Fitting a minibinder to prefoldin subunit 3

How do you grip a mostly helical surface where hydrophobic side chains lie among glutamates, arginines and lysines? That is the problem at this site on eukaryotic prefoldin subunit 3: covering nonpolar surface generally pays, but stripping water from nearby charges has a cost. All structures and outcomes here are computed, and none is measured by experiment.

Target sequence: MTDIKVKDDDMTTVMQMPGGEVEGEDGSTREAMPKATFITDLESFIKKEGTPGAALEKLQRLLNALKFIEQRLTQKKAKLKYKLPEIEKSYACAVQMEAAANEGEALTTHYELGQCIYAKAKVNVHEDDKVCLWLGANVMLEYPRAEAIELLGRQLSDAKTALKIVVEDMGFLREQITITEVNMARTFNWDVKKRRADKDKEAKEEGVEVN

Starting binder, 75 residues: GDRDRRRFLEELFERLFREFVEEFRPYLDDKQIDFYFDLLRMMKEDIGDLDEEDQREFLENNFDFLRNRLREWFQ

In silico complex, binder last:
Amino acid sequence: MTDIKVKDDDMTTVMQMPGGEVEGEDGSTREAMPKATFITDLESFIKKEGTPGAALEKLQRLLNALKFIEQRLTQKKAKLKYKLPEIEKSYACAVQMEAAANEGEALTTHYELGQCIYAKAKVNVHEDDKVCLWLGANVMLEYPRAEAIELLGRQLSDAKTALKIVVEDMGFLREQITITEVNMARTFNWDVKKRRADKDKEAKEEGVEVN
Amino acid sequence: GDRDRRRFLEELFERLFREFVEEFRPYLDDKQIDFYFDLLRMMKEDIGDLDEEDQREFLENNFDFLRNRLREWFQ
Repeated sequence: MTDIKVKDDDMTTVMQMPGGEVEGEDGSTREAMPKATFITDLESFIKKEGTPGAALEKLQRLLNALKFIEQRLTQKKAKLKYKLPEIEKSYACAVQMEAAANEGEALTTHYELGQCIYAKAKVNVHEDDKVCLWLGANVMLEYPRAEAIELLGRQLSDAKTALKIVVEDMGFLREQITITEVNMARTFNWDVKKRRADKDKEAKEEGVEVN
Repeated sequence: GDRDRRRFLEELFERLFREFVEEFRPYLDDKQIDFYFDLLRMMKEDIGDLDEEDQREFLENNFDFLRNRLREWFQ
């Protein structure tokens, strides 16, 4: 059963605007998600707003807010999808270096000398426990390998959790957008039905008064 | 009269919903199918008092509306 069916008995309360974003210092930011309510008594909603046009304007404002949040979540998802593989590779590399060091072996790899040219390198991971991590903004810092593994592991876990949350929020948001768009279509259809009924009534009255 | 219009609408709804499920079942779980069924059913109830020509028009438009949204999402 869906969120739509939870509130069948209170059907004139149709929109809850978002309260804003909730933000943590550690990047644990989550969008305050509006909740669309499926309209079961359409006539009461339209009468409350005054006209079908006013009702549609109110629904359009909610739809615009939802689409704005969707755009931000899409951008956040794209950033996470780009960043996640890089963290995974860095973490796997640091773990591989630790494993080789524990066996007393150097790692052989290829070092980029320039675009499209590489040379072989031996990395003496068994003699040196330091790695350099690129932090962005032209900052590269040296870490003990164990600390780098811990840092990268935490970053990987945080990125996976953030991606999971964004995907879940986008799913919920898509449902709220759909409910809002359905309510708008129903309001428009109600108005069309009303105008057709009024024209039929006018035609009857004019026909009776002929001659 | 009213019984004939109700029968027509229910039969048309069932056919259109079957087609909807056949298209989107690979992408949707059972809860999501129930969600779209409930939405489409409620939109169907809005048009139960119309004649068969109008019922067909609005019902087909309702299904096309949701199909287009889903196609955008998965495509």

The binder meets the target through helices 2 and 3 and the loop between them. Each round edits the best binder so far, called the baseline.

1. The edits are leucine 50 to serine in the loop, with phenylalanine 65 to isoleucine and leucine 66 to proline in helix 3. Leu50 rests on target Lys193, Phe65 covers target Glu181 and Val182, and Leu66 grazes target Thr178 and Val182. Given these edits, the binder will likely bind far worse. No reliable bound arrangement emerges. Proline may disrupt the helix, though its effect is not isolated.

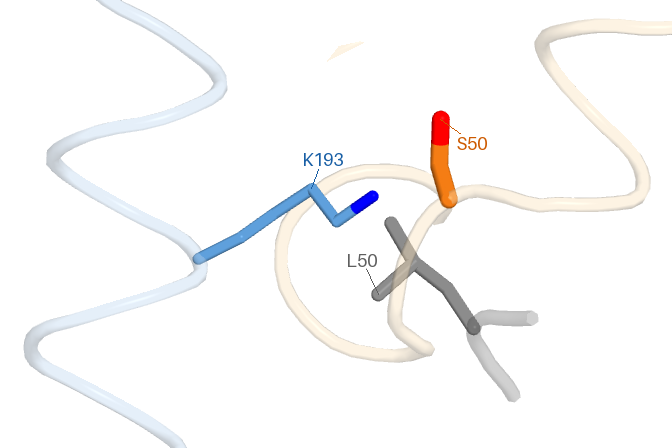
Leucine 50 to serine, overlaid on the earlier pose near target Lys193, with the old side chain gray, the new one orange and the target blue. The close-ups each come from a single predicted structure, whose polar contacts are dashed; the description keeps to bonds found in a majority of the models.

2. Leucine 50 to aspartate changes only the loop residue lying against target Lys193. The variant's predicted affinity increases, and it becomes the baseline. Asp50 has no stable partner, but the binder shifts: its Trp73 gains a hydrogen bond to target Glu70, while some contacts with target Thr178, Arg186 and Lys193 go. The benefit may come from this repositioning.

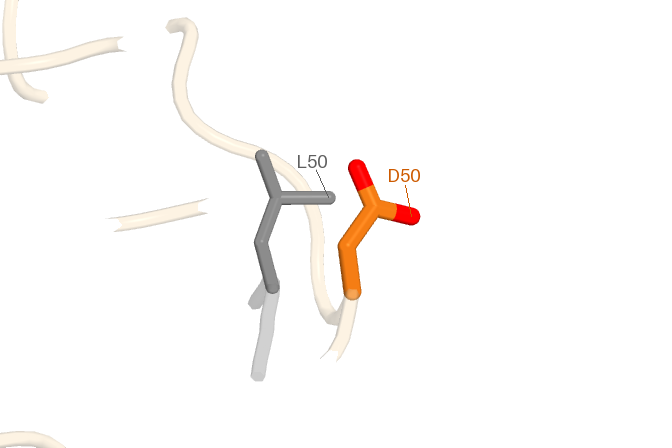
Leucine 50 to aspartate, with the old binder overlaid on the new pose and no target residue near enough to draw.

3. Helix 2 takes aspartate 34 to tryptophan and tyrosine 36 to tryptophan. Asp34 has no lasting target contact, and Tyr36 brushes target Glu175 and Thr178. This variant is a weaker predicted binder than the baseline. Trp36 settles against target Thr178 while Trp34 finds no partner, so the contacts do not explain the loss.

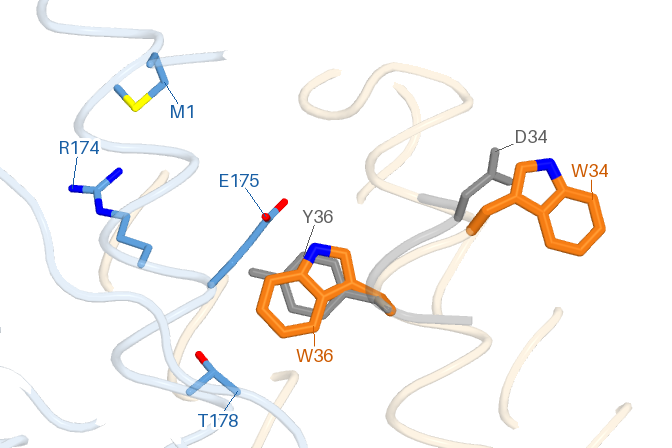
Tyrosine 36 and aspartate 34 to tryptophan, with target Arg174, Glu175 and Thr178.

4. Aspartate 38 to tyrosine, methionine 43 to isoleucine and aspartate 46 to serine all fall in helix 2. Asp38 has no regular partner, Met43 contacts target Val182, and Asp46 forms a salt bridge with target Arg186. With these edits, binding is expected to be far worse. The binder shifts, Tyr38 stays unengaged, Ile43 keeps the valine contact, and Ser46 only skims the arginine. The lost salt bridge is a plausible contributor.

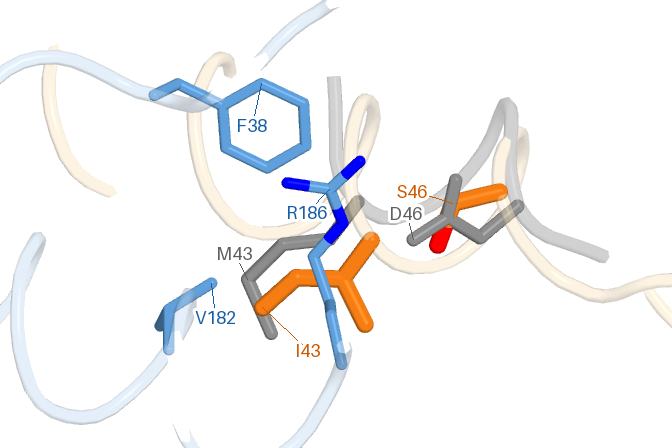
Methionine 43 to isoleucine and aspartate 46 to serine, with target Phe38, Val182 and Arg186.

5. Aspartate 54 to methionine alters a helix 3 residue that pairs with target Arg196 in the starting design but has no stable partner in the baseline. Modelled affinity decreases. Met54 finds no partner either, leaving the drop unexplained by contacts.

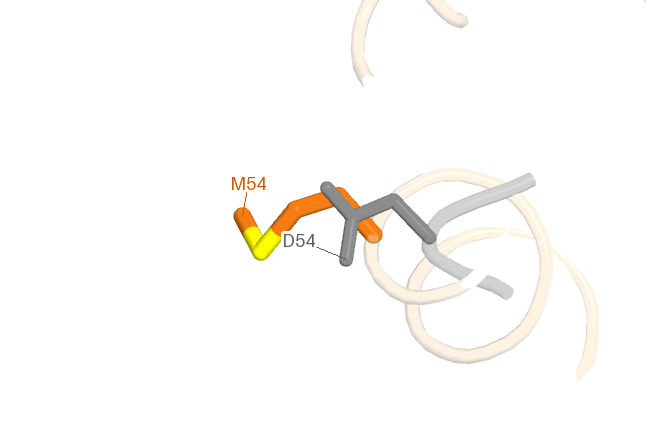
Aspartate 54 to methionine, with no target residue within drawing range.

6. This round combines leucine 39 to phenylalanine and aspartate 46 to tyrosine in helix 2 with arginine 69 to histidine in helix 3. Leu39 leans on target Phe38, while Asp46 and Arg69 form salt bridges with target Arg186 and Glu181, respectively. The result is a far weaker predicted binder, with no dependable placement on the target. Lost charge pairing and crowding at position 39 could both contribute.

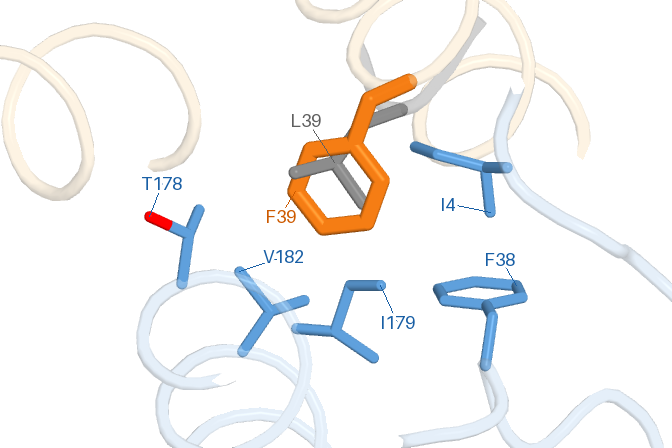
Leucine 39 to phenylalanine, with target Phe38, Thr178, Ile179 and Val182.

7. The edits are leucine 39 to alanine, methionine 43 to phenylalanine and aspartate 54 to methionine. Leu39 touches target Phe38, Met43 touches target Val182, and Asp54 is unengaged. So edited, the binder is predicted to bind better, and all three carry forward. In a shifted pose, Ala39 still meets target Phe38, Phe43 spans target Val182, Ala185 and Arg186, and Met54 grazes target Arg196. Binder Phe35 and Tyr36 close onto target Thr178, and binder Met42 onto target Arg186. Since Met54 alone is unfavorable, the likelier explanation is that a small residue at 39 and a ring one turn away seat helix 2 better.

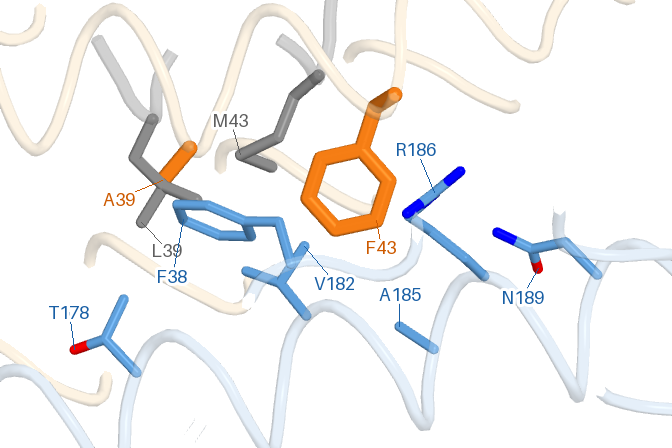
Methionine 43 to phenylalanine and leucine 39 to alanine, with target Phe38, Val182, Ala185 and Arg186.

8. Aspartate 50 to tyrosine in the loop accompanies phenylalanine 58 to tyrosine in helix 3. Asp50 now brushes target Lys193, and Phe58 lies against target Asn189. Computed affinity increases, making this the baseline. Tyr50 rests on the lysine and hydrogen-bonds to the asparagine, which Tyr58 still touches. Binder Met42 gains a backbone hydrogen bond to target Arg186, and binder Asp49 a salt bridge to target Lys193. Tyrosine's ring and hydroxyl seem to suit this polar patch, though neither edit is tested alone.

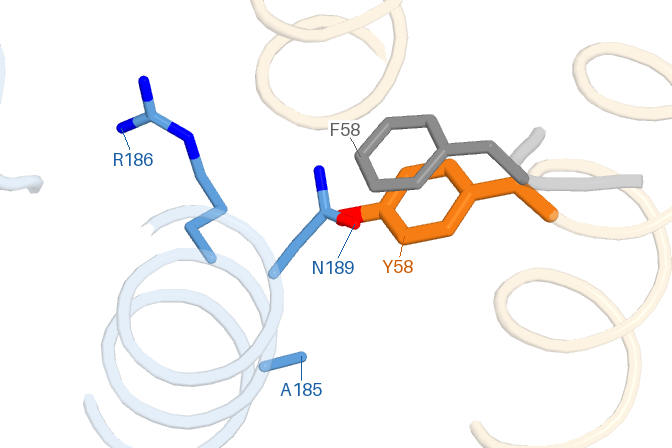
Phenylalanine 58 to tyrosine, with target Ala185, Arg186 and Asn189.

9. Helix 2 takes alanine 39 to methionine and phenylalanine 43 to tyrosine. Ala39 contacts target Phe38, and Phe43 covers target Val182, Ala185 and Arg186. This variant is modelled as a far weaker binder. Met39 adds target Thr178 and Val182, while Tyr43 leaves the valine and alanine and hydrogen-bonds to target Asn189. Binder Phe35 and Met42 lose contacts, suggesting that the larger side chains displace useful neighbors.

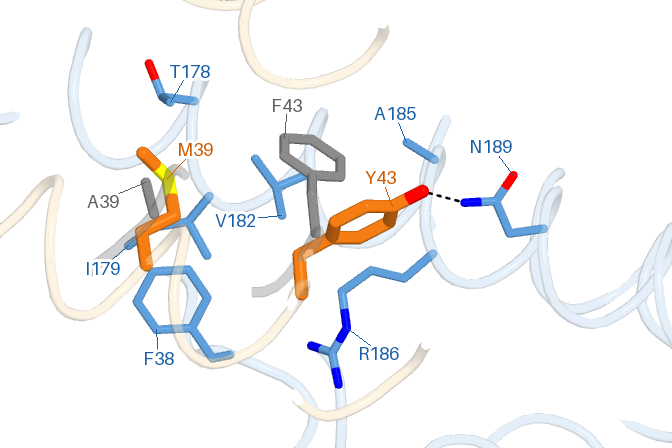
Phenylalanine 43 to tyrosine and alanine 39 to methionine, with target Phe38, Thr178, Val182 and Asn189.

10. Alanine 39 to leucine joins methionine 42 to valine and phenylalanine 65 to leucine. In helix 2, Ala39 touches target Phe38, and Met42 spans target Phe38, Val182 and Arg186. Phe65 rests on target Glu181. With these edits, the binder will likely bind far worse. Leu39 reaches more of the target, but Val42 loses target Val182 and the backbone hydrogen bond, Leu65 disengages, and binder Phe35 leaves target Phe38 and Thr178. Bulk at 39 and shorter reach at 42 may both hurt.

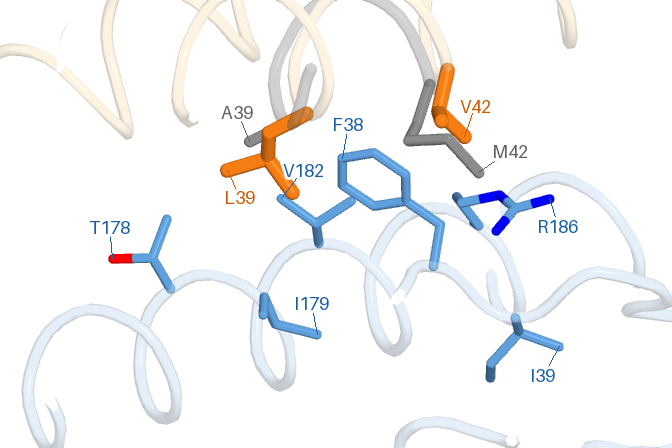
Alanine 39 to leucine and methionine 42 to valine, with target Phe38, Thr178, Val182 and Arg186.

11. The edits are methionine 42 to glutamate and tryptophan 73 to aspartate. Met42 lies across target Phe38, Val182 and Arg186. Trp73, in helix 3, covers target Arg174 and Ile177 and hydrogen-bonds to target Glu70. Predicted affinity decreases sharply, and no well-defined complex emerges. Carboxylates are probably costly to bury where these hydrophobic side chains sit.

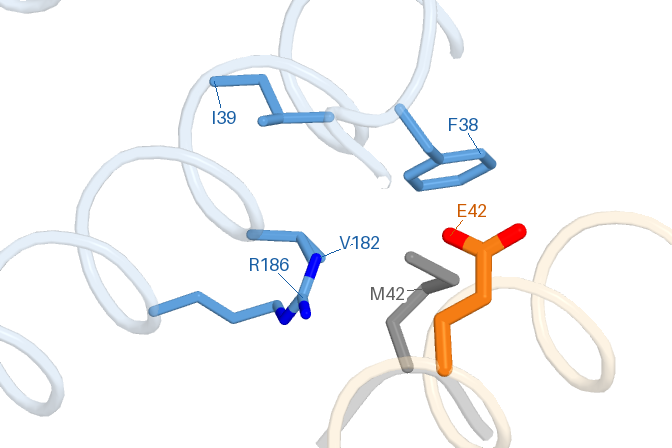
Methionine 42 to glutamate, overlaid on the earlier pose beside target Phe38, Ile39, Val182 and Arg186.

12. Phenylalanine 65 to leucine, alone this time, replaces the ring lying on target Glu181. The variant is predicted to be about as effective a binder as the baseline, which keeps Phe65. Leu65 only grazes target Ala185, so the ring appears dispensable. That points to positions 39 and 42 for the loss in round 10.

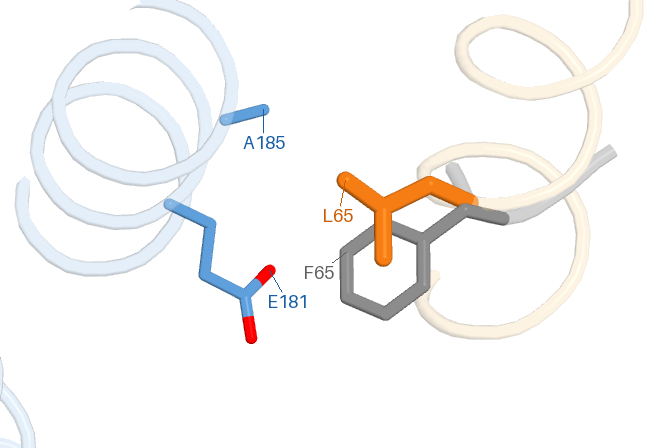
Phenylalanine 65 to leucine, with target Glu181 and Ala185.

13. Methionine 42 to glutamate comes with arginine 69 to tryptophan and tryptophan 73 to arginine. Met42 contacts target Phe38, Val182 and Arg186, Arg69 pairs with target Glu181, and Trp73 meets target Glu70, Arg174 and Ile177. Given these edits, binding is expected to be far worse. The binder cannot be placed reliably. As in round 11, charges replace hydrophobic contacts on both helices, a plausible cause that cannot be assigned to one position.

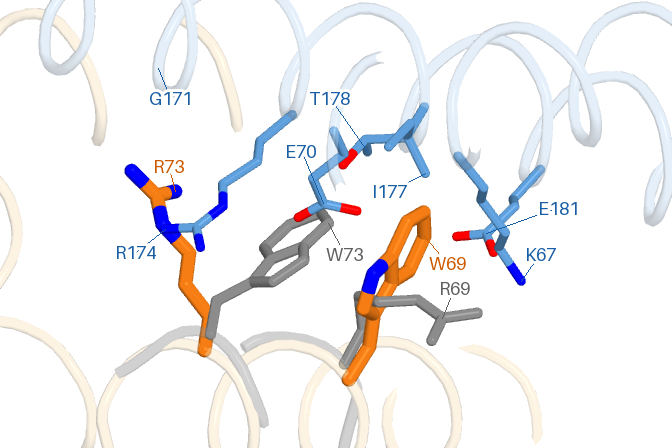
Tryptophan 73 to arginine and arginine 69 to tryptophan, overlaid on the earlier pose near target Glu70, Arg174, Ile177 and Glu181.

14. Arginine 69 to glutamine changes a residue that pairs with target Glu181 but also sits near positively charged target Lys67. Computed affinity is roughly maintained, and Arg69 stays. Gln69 hydrogen-bonds to the same glutamate, so relief from repulsion may offset the lost salt bridge.

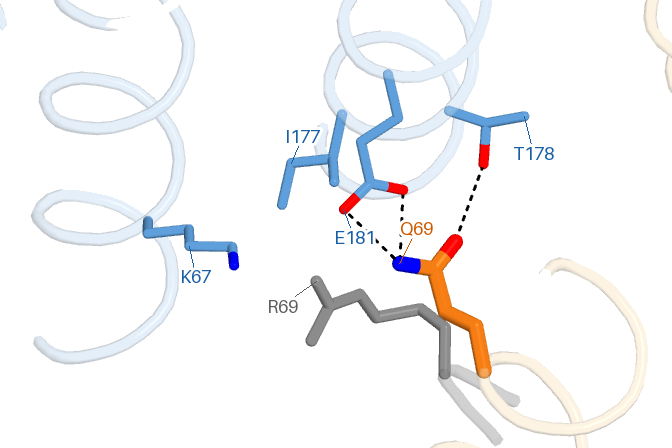
Arginine 69 to glutamine, with target Lys67 and Glu181.

15. The edits are phenylalanine 43 to methionine, tyrosine 50 to leucine and tyrosine 58 to methionine. Phe43 covers target Val182, Ala185 and Arg186, both tyrosines meet target Asn189, and Tyr50 also touches target Lys193. This variant is a weaker predicted binder. Met58 keeps its contact, but Met43 misses the alanine, Leu50 loses the hydrogen bond, and binder Met42 loosens. The rings may help hold this region in place.

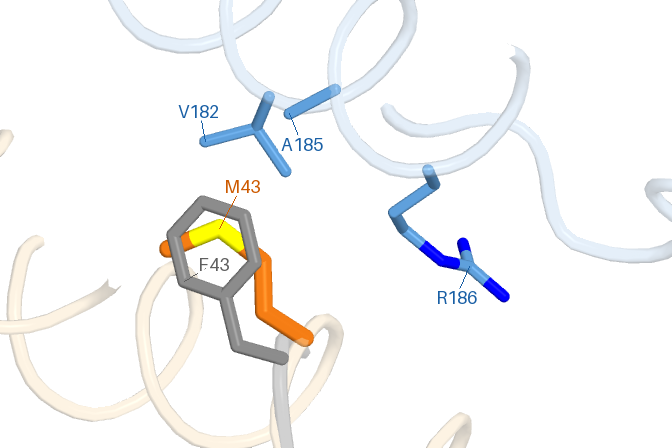
Phenylalanine 43 to methionine, with target Val182, Ala185 and Arg186.

16. Tyrosine 36 to glutamate joins tyrosine 58 to isoleucine and leucine 66 to isoleucine. Tyr36 rests on target Thr178, which Leu66 brushes, and Tyr58 contacts target Asn189. Modelled affinity decreases. Glu36 forms a salt bridge with target Arg174, Ile58 keeps the asparagine contact, and Ile66 remains marginal. However, binder Phe35 loses target Phe38, and binder Met42 loses target Val182 and its backbone hydrogen bond. Those losses may outweigh the new charge pair.

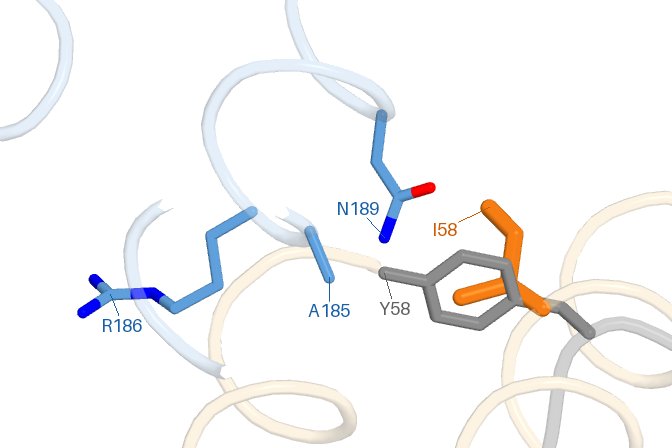
Tyrosine 58 to isoleucine, with target Ala185, Arg186 and Asn189.

The best design is the one from round 8, predicted to bind far better than the start. It carries leucine 39 to alanine, methionine 43 to phenylalanine, leucine 50 to tyrosine, aspartate 54 to methionine and phenylalanine 58 to tyrosine.

Final sequence: GDRDRRRFLEELFERLFREFVEEFRPYLDDKQIDFYFDALRMFKEDIGDYDEEMQREYLENNFDFLRNRLREWFQ

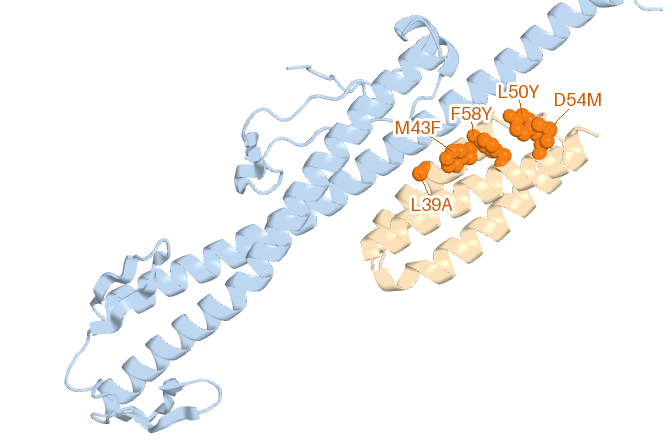
The final complex, with the target pale blue, the binder pale orange and side chains that differ from the start as orange spheres.

The predictions favor a hydrophobic face on binder helix 2 over target Phe38, Thr178 and Val182: rings at 35, 36 and 43, a small residue at 39, and methionine at 42. Beside it, they favor binder Asp46 and Asp49 opposite target Arg186 and Lys193, with tyrosines at 50 and 58 around target Asn189. At the other end, binder Trp73 supplies both packing and a hydrogen bond, while position 65 tolerates leucine and 69 tolerates glutamine.

Most of these preferences come from combined edits. With that caution, the predictions argue against charges at binder positions 42 and 73, losing the acid at 46, proline within helix 3, and extra bulk at 39 that gains contacts at its neighbors' expense.